Side-chain replacements in a nanobody against a carrier domain-containing protein

Target sequence: MNKGPVTDEAICQIIGSVIPKAAARGGITPDMDLRADLGIDSLALMSIVFVLEEQVGIDAFSKVEQFVGAEAVSDIIDIVRQS

Starting nanobody sequence: QVQLVESGGGPVEAGGSLRLSCAASGRTSDKMLYAWFRQAPGKEREFLSVLIWDLNFASIADSVKGRFTMSRDPAKITVYLQMNGLKPEDTAVYYCAAASNSWFSSYEEMLRNMDWGQGTQVTVSS

Predicted structure:
Amino acid sequence: MNKGPVTDEAICQIIGSVIPKAAARGGITPDMDLRADLGIDSLALMSIVFVLEEQVGIDAFSKVEQFVGAEAVSDIIDIVRQS
Amino acid sequence: QVQLVESGGGPVEAGGSLRLSCAASGRTSDKMLYAWFRQAPGKEREFLSVLIWDLNFASIADSVKGRFTMSRDPAKITVYLQMNGLKPEDTAVYYCAAASNSWFSSYEEMLRNMDWGQGTQVTVSS
């Protein structure tokens, strides 16, 4: 039973739900580059952040600067997991 | 650039309701974020809510959660702020904003580069 913090897989699934289906084809992994591999621009990234706040319960507004600087999926995961 | 026109403000008695509208035109896109802010005299502009257009997904600030909701009408490219249980503390100019740039490096840059409406006054009497 997974009753702890949100999983990497759940975060990847949330990212996939925000971006076009073609970009999410083949799955999303932590090592993927947000821009080069997934085509995620700054606006799409902010959409992901707000969905994460609602679904995971993070305080997205306090972490906006970190999210905007993220380069890879793993950076988003790391930000979600801190504090 | 996106042009935003707010409407629906005005005087209302405490406990009452108002629905603000924000009609968008110009270079709109299904990838837009739309937001509501308010500013009371002598205070900083306060974020209230955001709607992700293509997902029809809204997030509401904790300070007004349960009283305010945000929605859209896709036929009109219009977003709404439904305000219930209004209090004198809700008296402010309410602004609609839209994120029109795909690339920004900070939250402050995002806010600076948003398109803003003229604002609509909401005045809640006790």

The site was a mostly helical face of the target. Its hydrophobic residues included Leu43, Met46, Phe50, Phe61, Val64 and Val68, with polar Arg35, Asp41, Ser42, Glu53 and Glu65 alongside. The nanobody's CDR3 loop covered the area around target Ser42, CDR2 lay against target Phe50, and CDR1 and the framework added a little packing. Numbering runs sequentially along each chain, without an antibody scheme.

All structures and binding changes here were computed, and none was measured. Each mutant was built on the best design so far, called the reference, and its replacements were carried forward only if it did better.

Mutant 1. The Ser102→Asp variant showed reduced predicted binding. In CDR3, Ser102 had rested against target Asp41 and shared a backbone-to-backbone hydrogen bond with target Ser42. The mutant could not be placed reliably, so its contacts offered no explanation, and the starting design remained the reference.

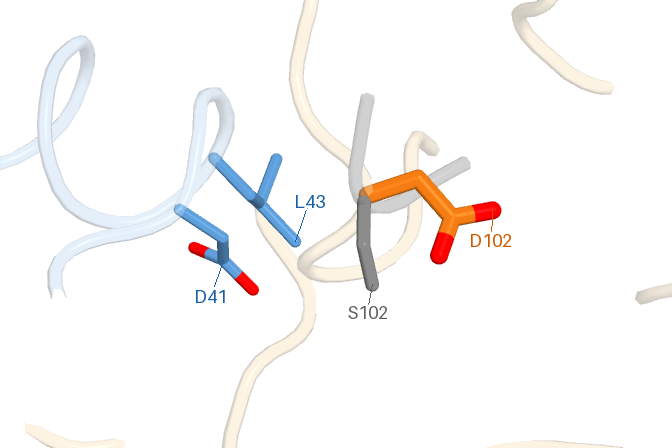
Ser102→Asp overlaid on the earlier pose near target Asp41 and Leu43, with the old side chain gray, the new one orange and target residues blue. Here and below, any dashes link polar atoms that lie close in one sampled model; the text goes by what most predictions agree on, which may be fewer bonds.

Mutant 2. With Phe104→Ser and Ser105→Met in CDR3, the modelled hold on the target loosened. Phe104 had lain against target Ser42, Leu43, Met46 and Val68, with a backbone hydrogen bond to Ser42, while Ser105 only grazed Val68. Losing the ring was a plausible cause, but the changes came together and left no dependable pose.

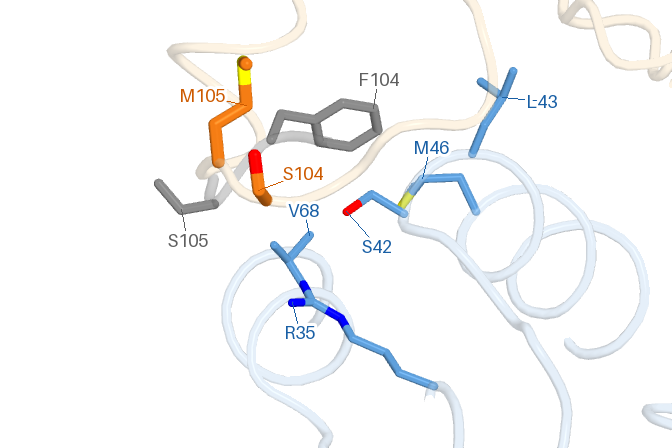
Phe104→Ser and Ser105→Met overlaid on the earlier pose near target Ser42, Leu43, Met46 and Val68.

Mutant 3. For Ser105→Tyr and Tyr107→Phe, the model expected binding to fall. Tyr107 of CDR3 had touched target Val64 and hydrogen-bonded to target Glu65 through backbone. The pair removed its hydroxyl and added bulk at 105, but the pose was too uncertain to show which mattered.

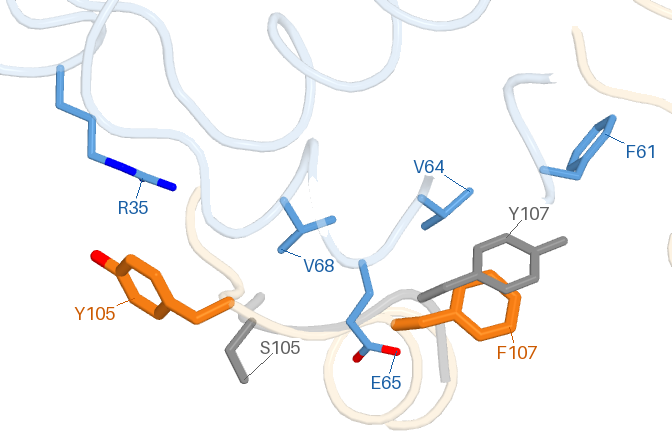
Ser105→Tyr and Tyr107→Phe near target Val64, Glu65 and Val68.

Mutant 4. The Trp103→Tyr, Tyr107→Trp variant showed improved predicted binding and became the reference. At CDR3 position 103, tyrosine kept the contact with target Arg35 but not Asp41. Trp107 gave up the hydrogen bond and lay against target Met46, Val64 and Glu65, while nanobody Leu33 and Met110 also reached Met46. Fuller burial of that greasy methionine may have helped, though neither replacement was tested alone.

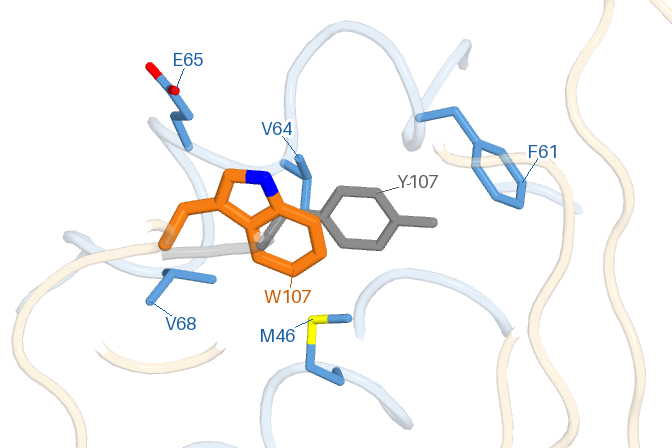
Tyr107→Trp beside target Met46, Val64 and Glu65.

Mutant 5. With Ser100→Arg and Asn101→Ala in CDR3, the predicted grip loosened. Ser100 had brushed target Leu43, whereas arginine found no consistent partner, and position 101 traded target Asp41 for Leu43. Nanobody Trp107 and Met110 left target Met46 for Val68, which suggested that the loop had shifted.

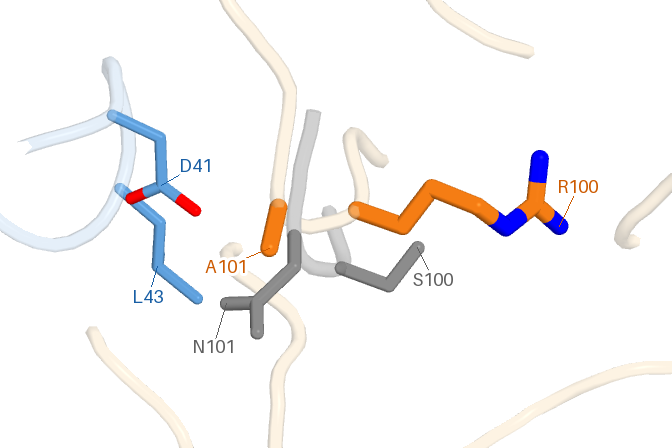
Ser100→Arg and Asn101→Ala near target Asp41 and Leu43.

Mutant 6. For Ser59→Leu and Tyr103→Trp, the model expected weaker binding. Ser59 of CDR2 had touched target Phe50 and Phe61 and hydrogen-bonded to Glu53. Leucine, which has no hydroxyl, lost that bond and the Phe61 contact. Either ring at 103 met target Arg35, so the clearer loss was at 59, although the two effects were not separated.

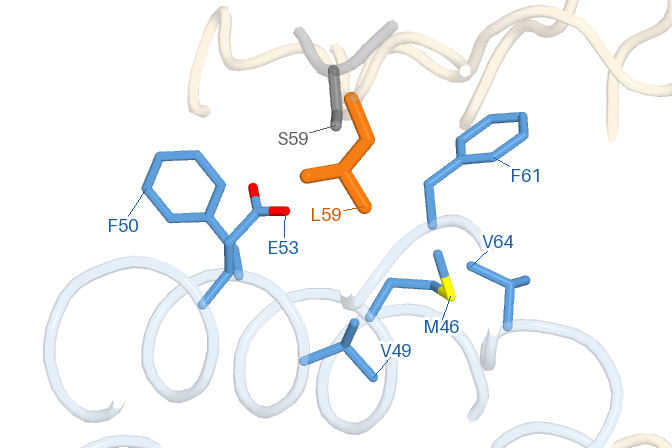
Ser59→Leu near target Phe50, Glu53 and Phe61, with the old binder overlaid on the new pose.

Mutant 7. The Ala58→Asn variant showed essentially unchanged predicted binding and was not kept. Neither side chain at this CDR2 position engaged the target consistently, which probably explained the tolerance.

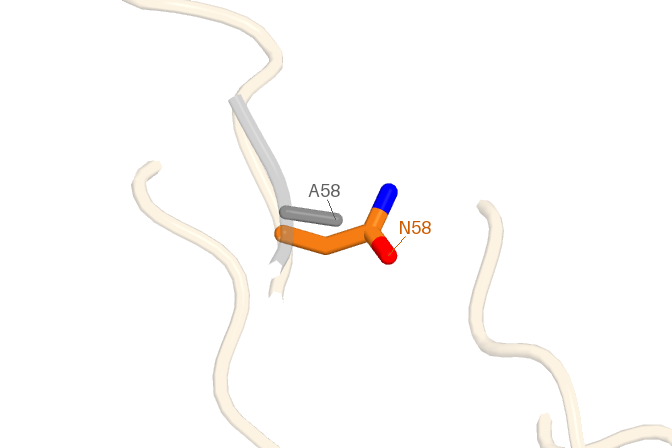
Ala58→Asn, with no target residue close enough to draw.

Mutant 8. With Leu33→Val and Phe104→Lys, the modelled hold loosened sharply, and no reliable pose remained. Leu33 of CDR1 had covered target Leu43 and Met46, and Phe104 had sat against target Ser42. Shortening one hydrophobic side chain and swapping another for a charged one probably suited this largely nonpolar patch poorly.

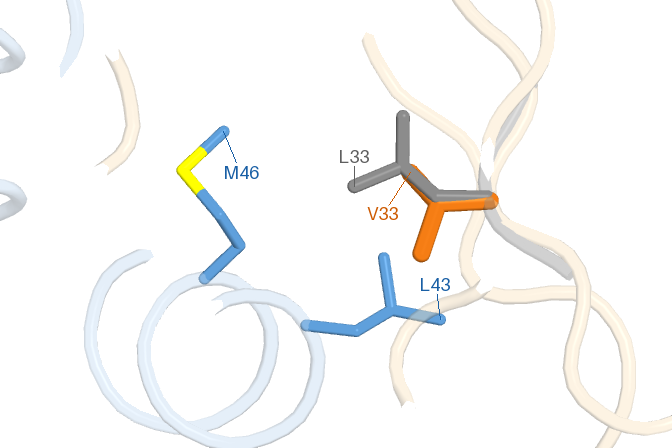
Leu33→Val overlaid on the earlier pose near target Leu43 and Met46.

Mutant 9. For Ile52→Leu and Ser100→Met, the model expected binding to fall steeply. Ile52 of CDR2 had rested on target Ser47, and Ser100 had only skimmed target Leu43. One replacement moved a branch point and the other added length, but without a trustworthy pose the cause stayed open.

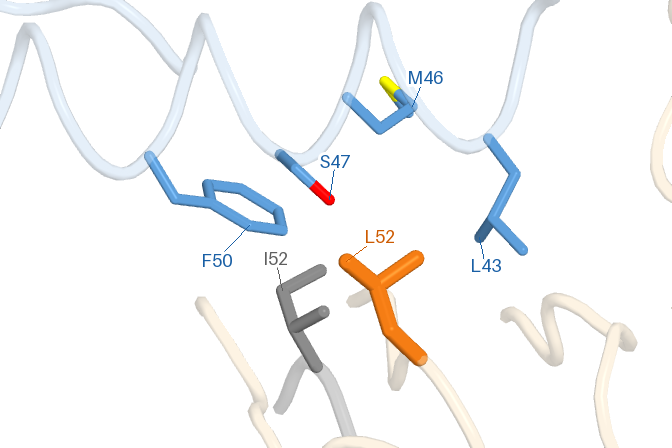
Ile52→Leu near target Leu43, Met46, Ser47 and Phe50.

Mutant 10. The Ala99→Leu, Ser102→Asp variant showed greatly improved predicted binding and became the reference. In CDR3, Ala99 had scarcely reached target Leu43, while the longer leucine settled against target Ser42. Asp102 preserved the backbone bond to Ser42, and nanobody Met110 gained target Val68. Aspartate alone had fared worse in mutant 1, which pointed toward leucine filling a gap. However, Leu99 was never tried alone, and positions 103 and 107 had changed in between.

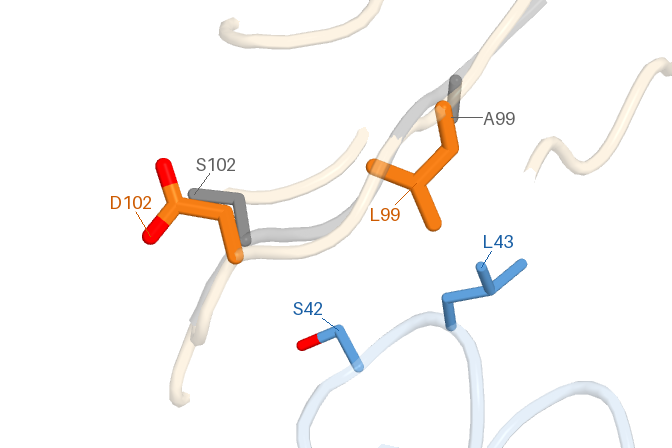
Ala99→Leu and Ser102→Asp beside target Ser42 and Leu43.

Mutant 11. With Ser105→Lys, the predicted hold was about the same, so the reference stood. Both side chains only grazed target Val68 and Gly69, suggesting an edge position with room for a long, charged residue.

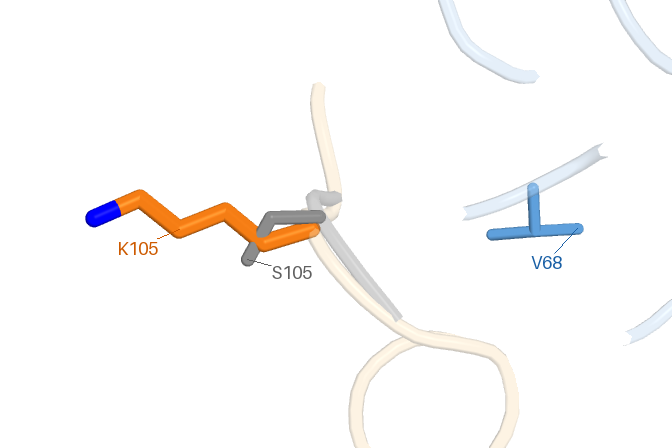
Ser105→Lys near target Val68.

Mutant 12. For Ser59→Gly and Leu99→Ile, the model expected a large fall in binding and gave no dependable pose. Glycine removed the hydroxyl that had bonded to target Glu53, and isoleucine reshaped the side chain that had met target Ser42. Either could have been responsible, though mutant 6 had also lost that hydroxyl and declined.

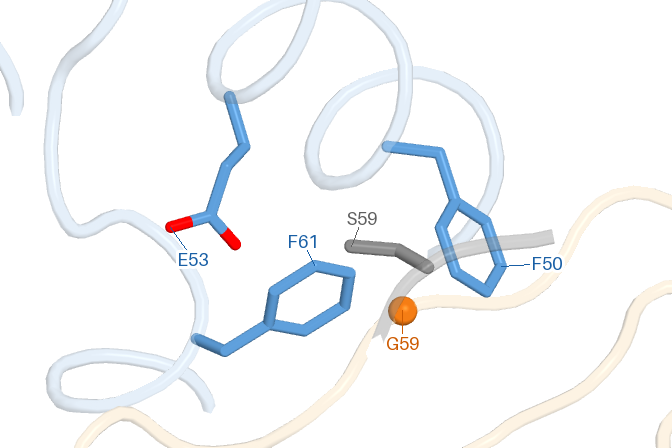
Ser59→Gly near target Phe50, Glu53 and Phe61.

Mutant 13. The Met32→Trp, Ile52→Glu variant showed much reduced predicted binding. In CDR1, Trp32 pressed against target Leu43, which methionine had only brushed, but Glu52 nearly lost touch with target Ser47. Together with mutant 9, this hinted that isoleucine's shape mattered at 52, although both mutants carried a second change.

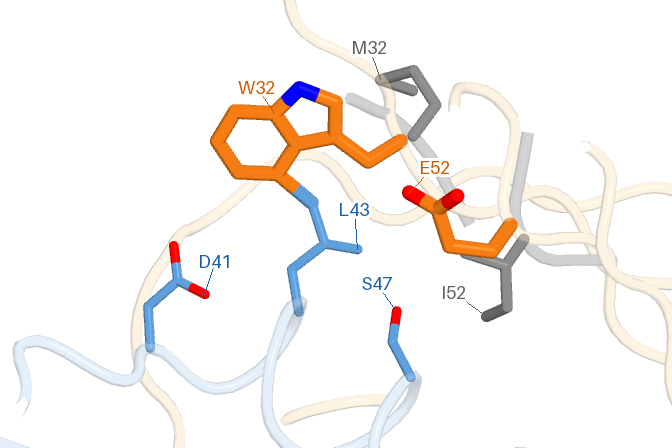
Met32→Trp and Ile52→Glu near target Asp41, Leu43 and Ser47.

Mutant 14. With Met110→Leu in CDR3, the modelled hold barely changed, and methionine was retained. Leucine kept target Val68 but lost Met46, so that particular contact appeared dispensable.

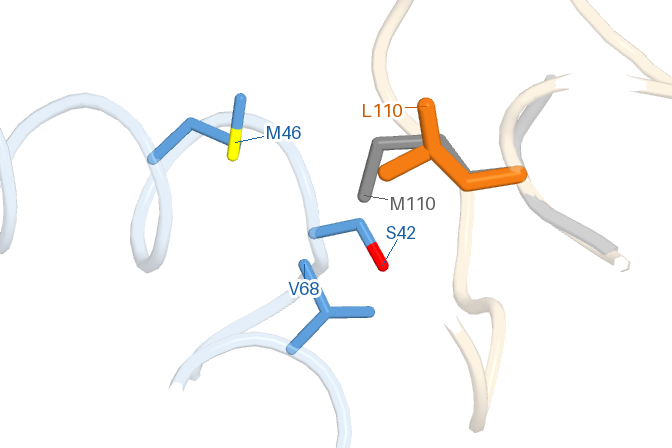
Met110→Leu near target Ser42, Met46 and Val68.

Mutant 15. For Asn101→Pro, the model expected binding to rise, and this became the reference. Proline kept asparagine's contact with target Asp41 and added Leu43. Nanobody Ser100 took over from Phe104 in making a backbone hydrogen bond to target Ser42, Met110 also reached Ser42, and Leu33 let go of Leu43. Proline's nonpolar ring plausibly suited the target leucine while holding CDR3 in a useful shape.

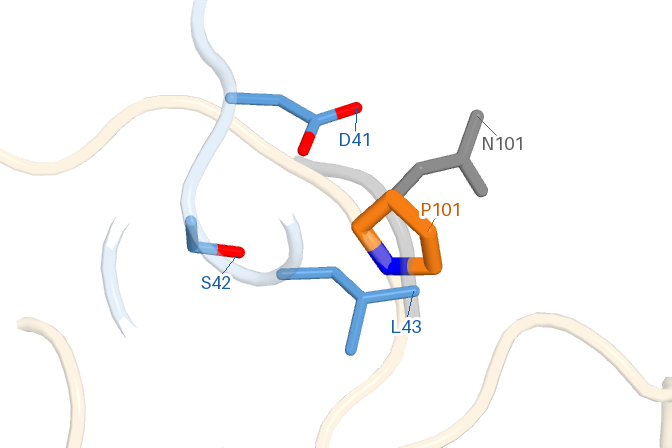
Asn101→Pro beside target Asp41, Ser42 and Leu43.

Mutant 16. The Ser100→Arg variant showed greatly reduced predicted binding. The backbone bond from position 100 to target Ser42 disappeared, arginine made no lasting contact, and the nanobody docked differently. The long side chain may have been hard to fit into this particular arrangement.

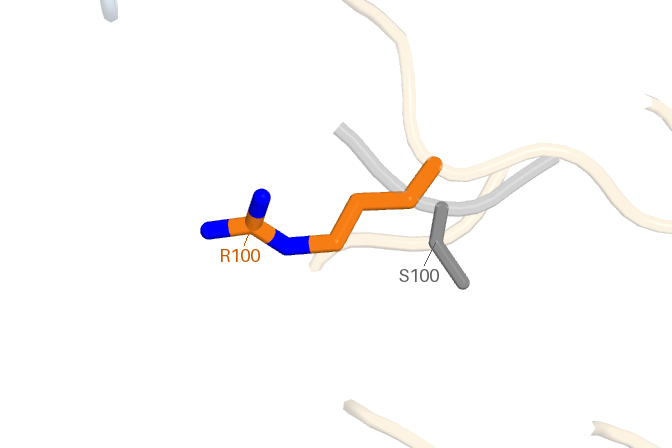
Ser100→Arg with the old binder overlaid on the new pose and no target residue close enough to draw.

Mutant 17. With Phe57→Ala and Ser100→Arg, the predicted hold was roughly unchanged, and the reference stayed. In CDR2, Ala57 kept target Phe50 but lost Glu54, while Arg100 just brushed target Ser42. Nanobody Ile52 gained target Leu43, Met46 and Phe50, as framework Phe47 lost the latter two. Alanine thus offset the arginine penalty of mutant 16, perhaps by letting the interface resettle.

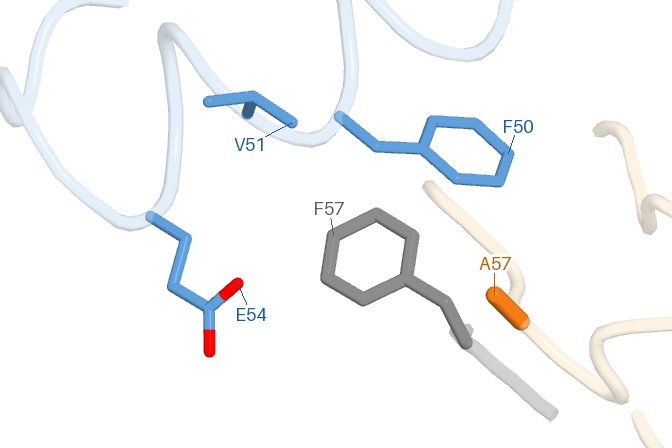
Phe57→Ala near target Phe50, Val51 and Glu54.

Mutant 18. For Phe57→Leu, the model expected binding to fall. Leucine kept target Phe50 and lost Glu54. Nanobody Phe47 again gave up target Met46 and Phe50 to Ile52, and Leu99 left target Ser42. Mutant 17 had absorbed the same losses, so these contacts alone did not explain the decline.

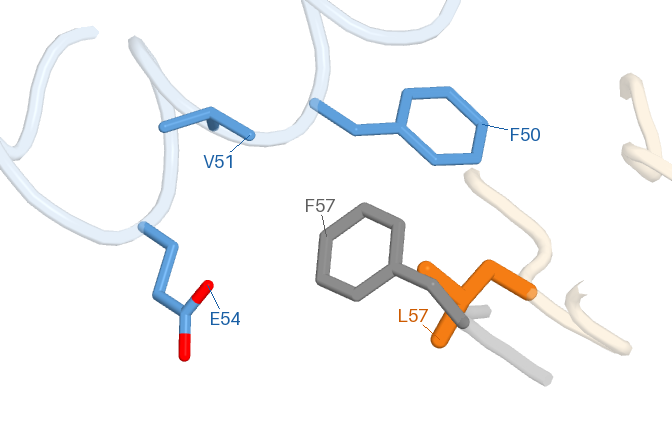
Phe57→Leu near target Phe50, Val51 and Glu54.

Mutant 19. The Asn113→Ser, Met114→Phe variant showed reduced predicted binding. Neither CDR3 position had a steady target contact before or after, yet nanobody Leu99 and Ser100 both lost their interactions with target Ser42. The effect was probably indirect, through the shape of the loop.

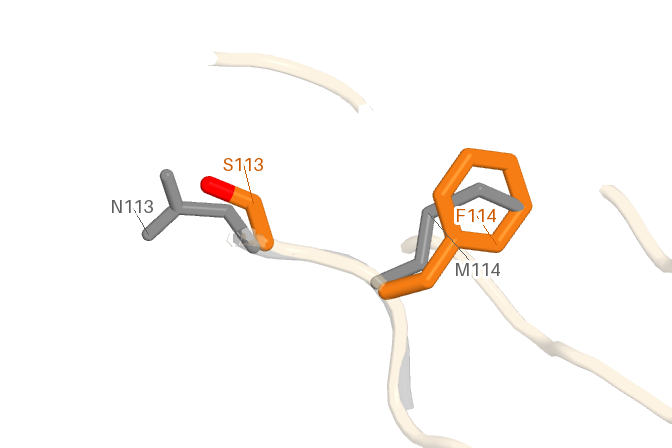
Asn113→Ser and Met114→Phe, with no target residue close enough to draw.

The best design overall was mutant 15, carrying Ala99→Leu, Asn101→Pro, Ser102→Asp, Trp103→Tyr and Tyr107→Trp. It had a confidently modelled interface and far better predicted binding than the start.

Final nanobody sequence: QVQLVESGGGPVEAGGSLRLSCAASGRTSDKMLYAWFRQAPGKEREFLSVLIWDLNFASIADSVKGRFTMSRDPAKITVYLQMNGLKPEDTAVYYCAALSPDYFSSWEEMLRNMDWGQGTQVTVSS

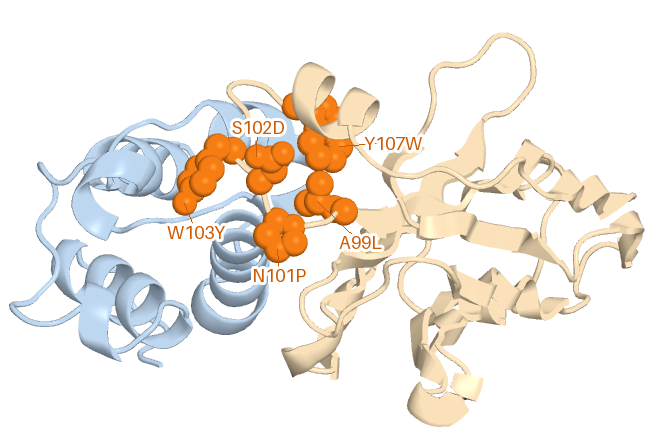
The final complex, with the target pale blue, the nanobody pale orange and side chains that differ from the start as orange spheres.

The predictions favored a CDR3 fitted closely around target Asp41, Ser42 and Leu43. That meant leucine at nanobody position 99, proline at 101, and backbone hydrogen bonds to Ser42 from Ser100 and Asp102, with aspartate succeeding only alongside Leu99. Aromatic residues completed the loop: Tyr103 against target Arg35, Ile40 and Asp41, Phe104 against Ser42, and Trp107 against Val64 and Glu65.

Elsewhere, the model favored hydrophobic cover for target Met46, Phe50 and Phe61, shared among nanobody Leu33, Phe47, Val50, Phe57 and Met110. It also seemed to prefer Ile52 at target Ser47 and a small hydroxyl at 59 for target Glu53, though that evidence came from paired replacements. Nanobody positions 58, 105 and 110 each tolerated a single replacement.

The predictions argued against small or charged residues at 104, bulk at 100 while Phe57 was present, leucine at 57, and altering 113 and 114 together. Nanobody Asp62 and Glu108 still sat near like charges on target Asp59 and Glu65, and whether relieving those would help was not tested.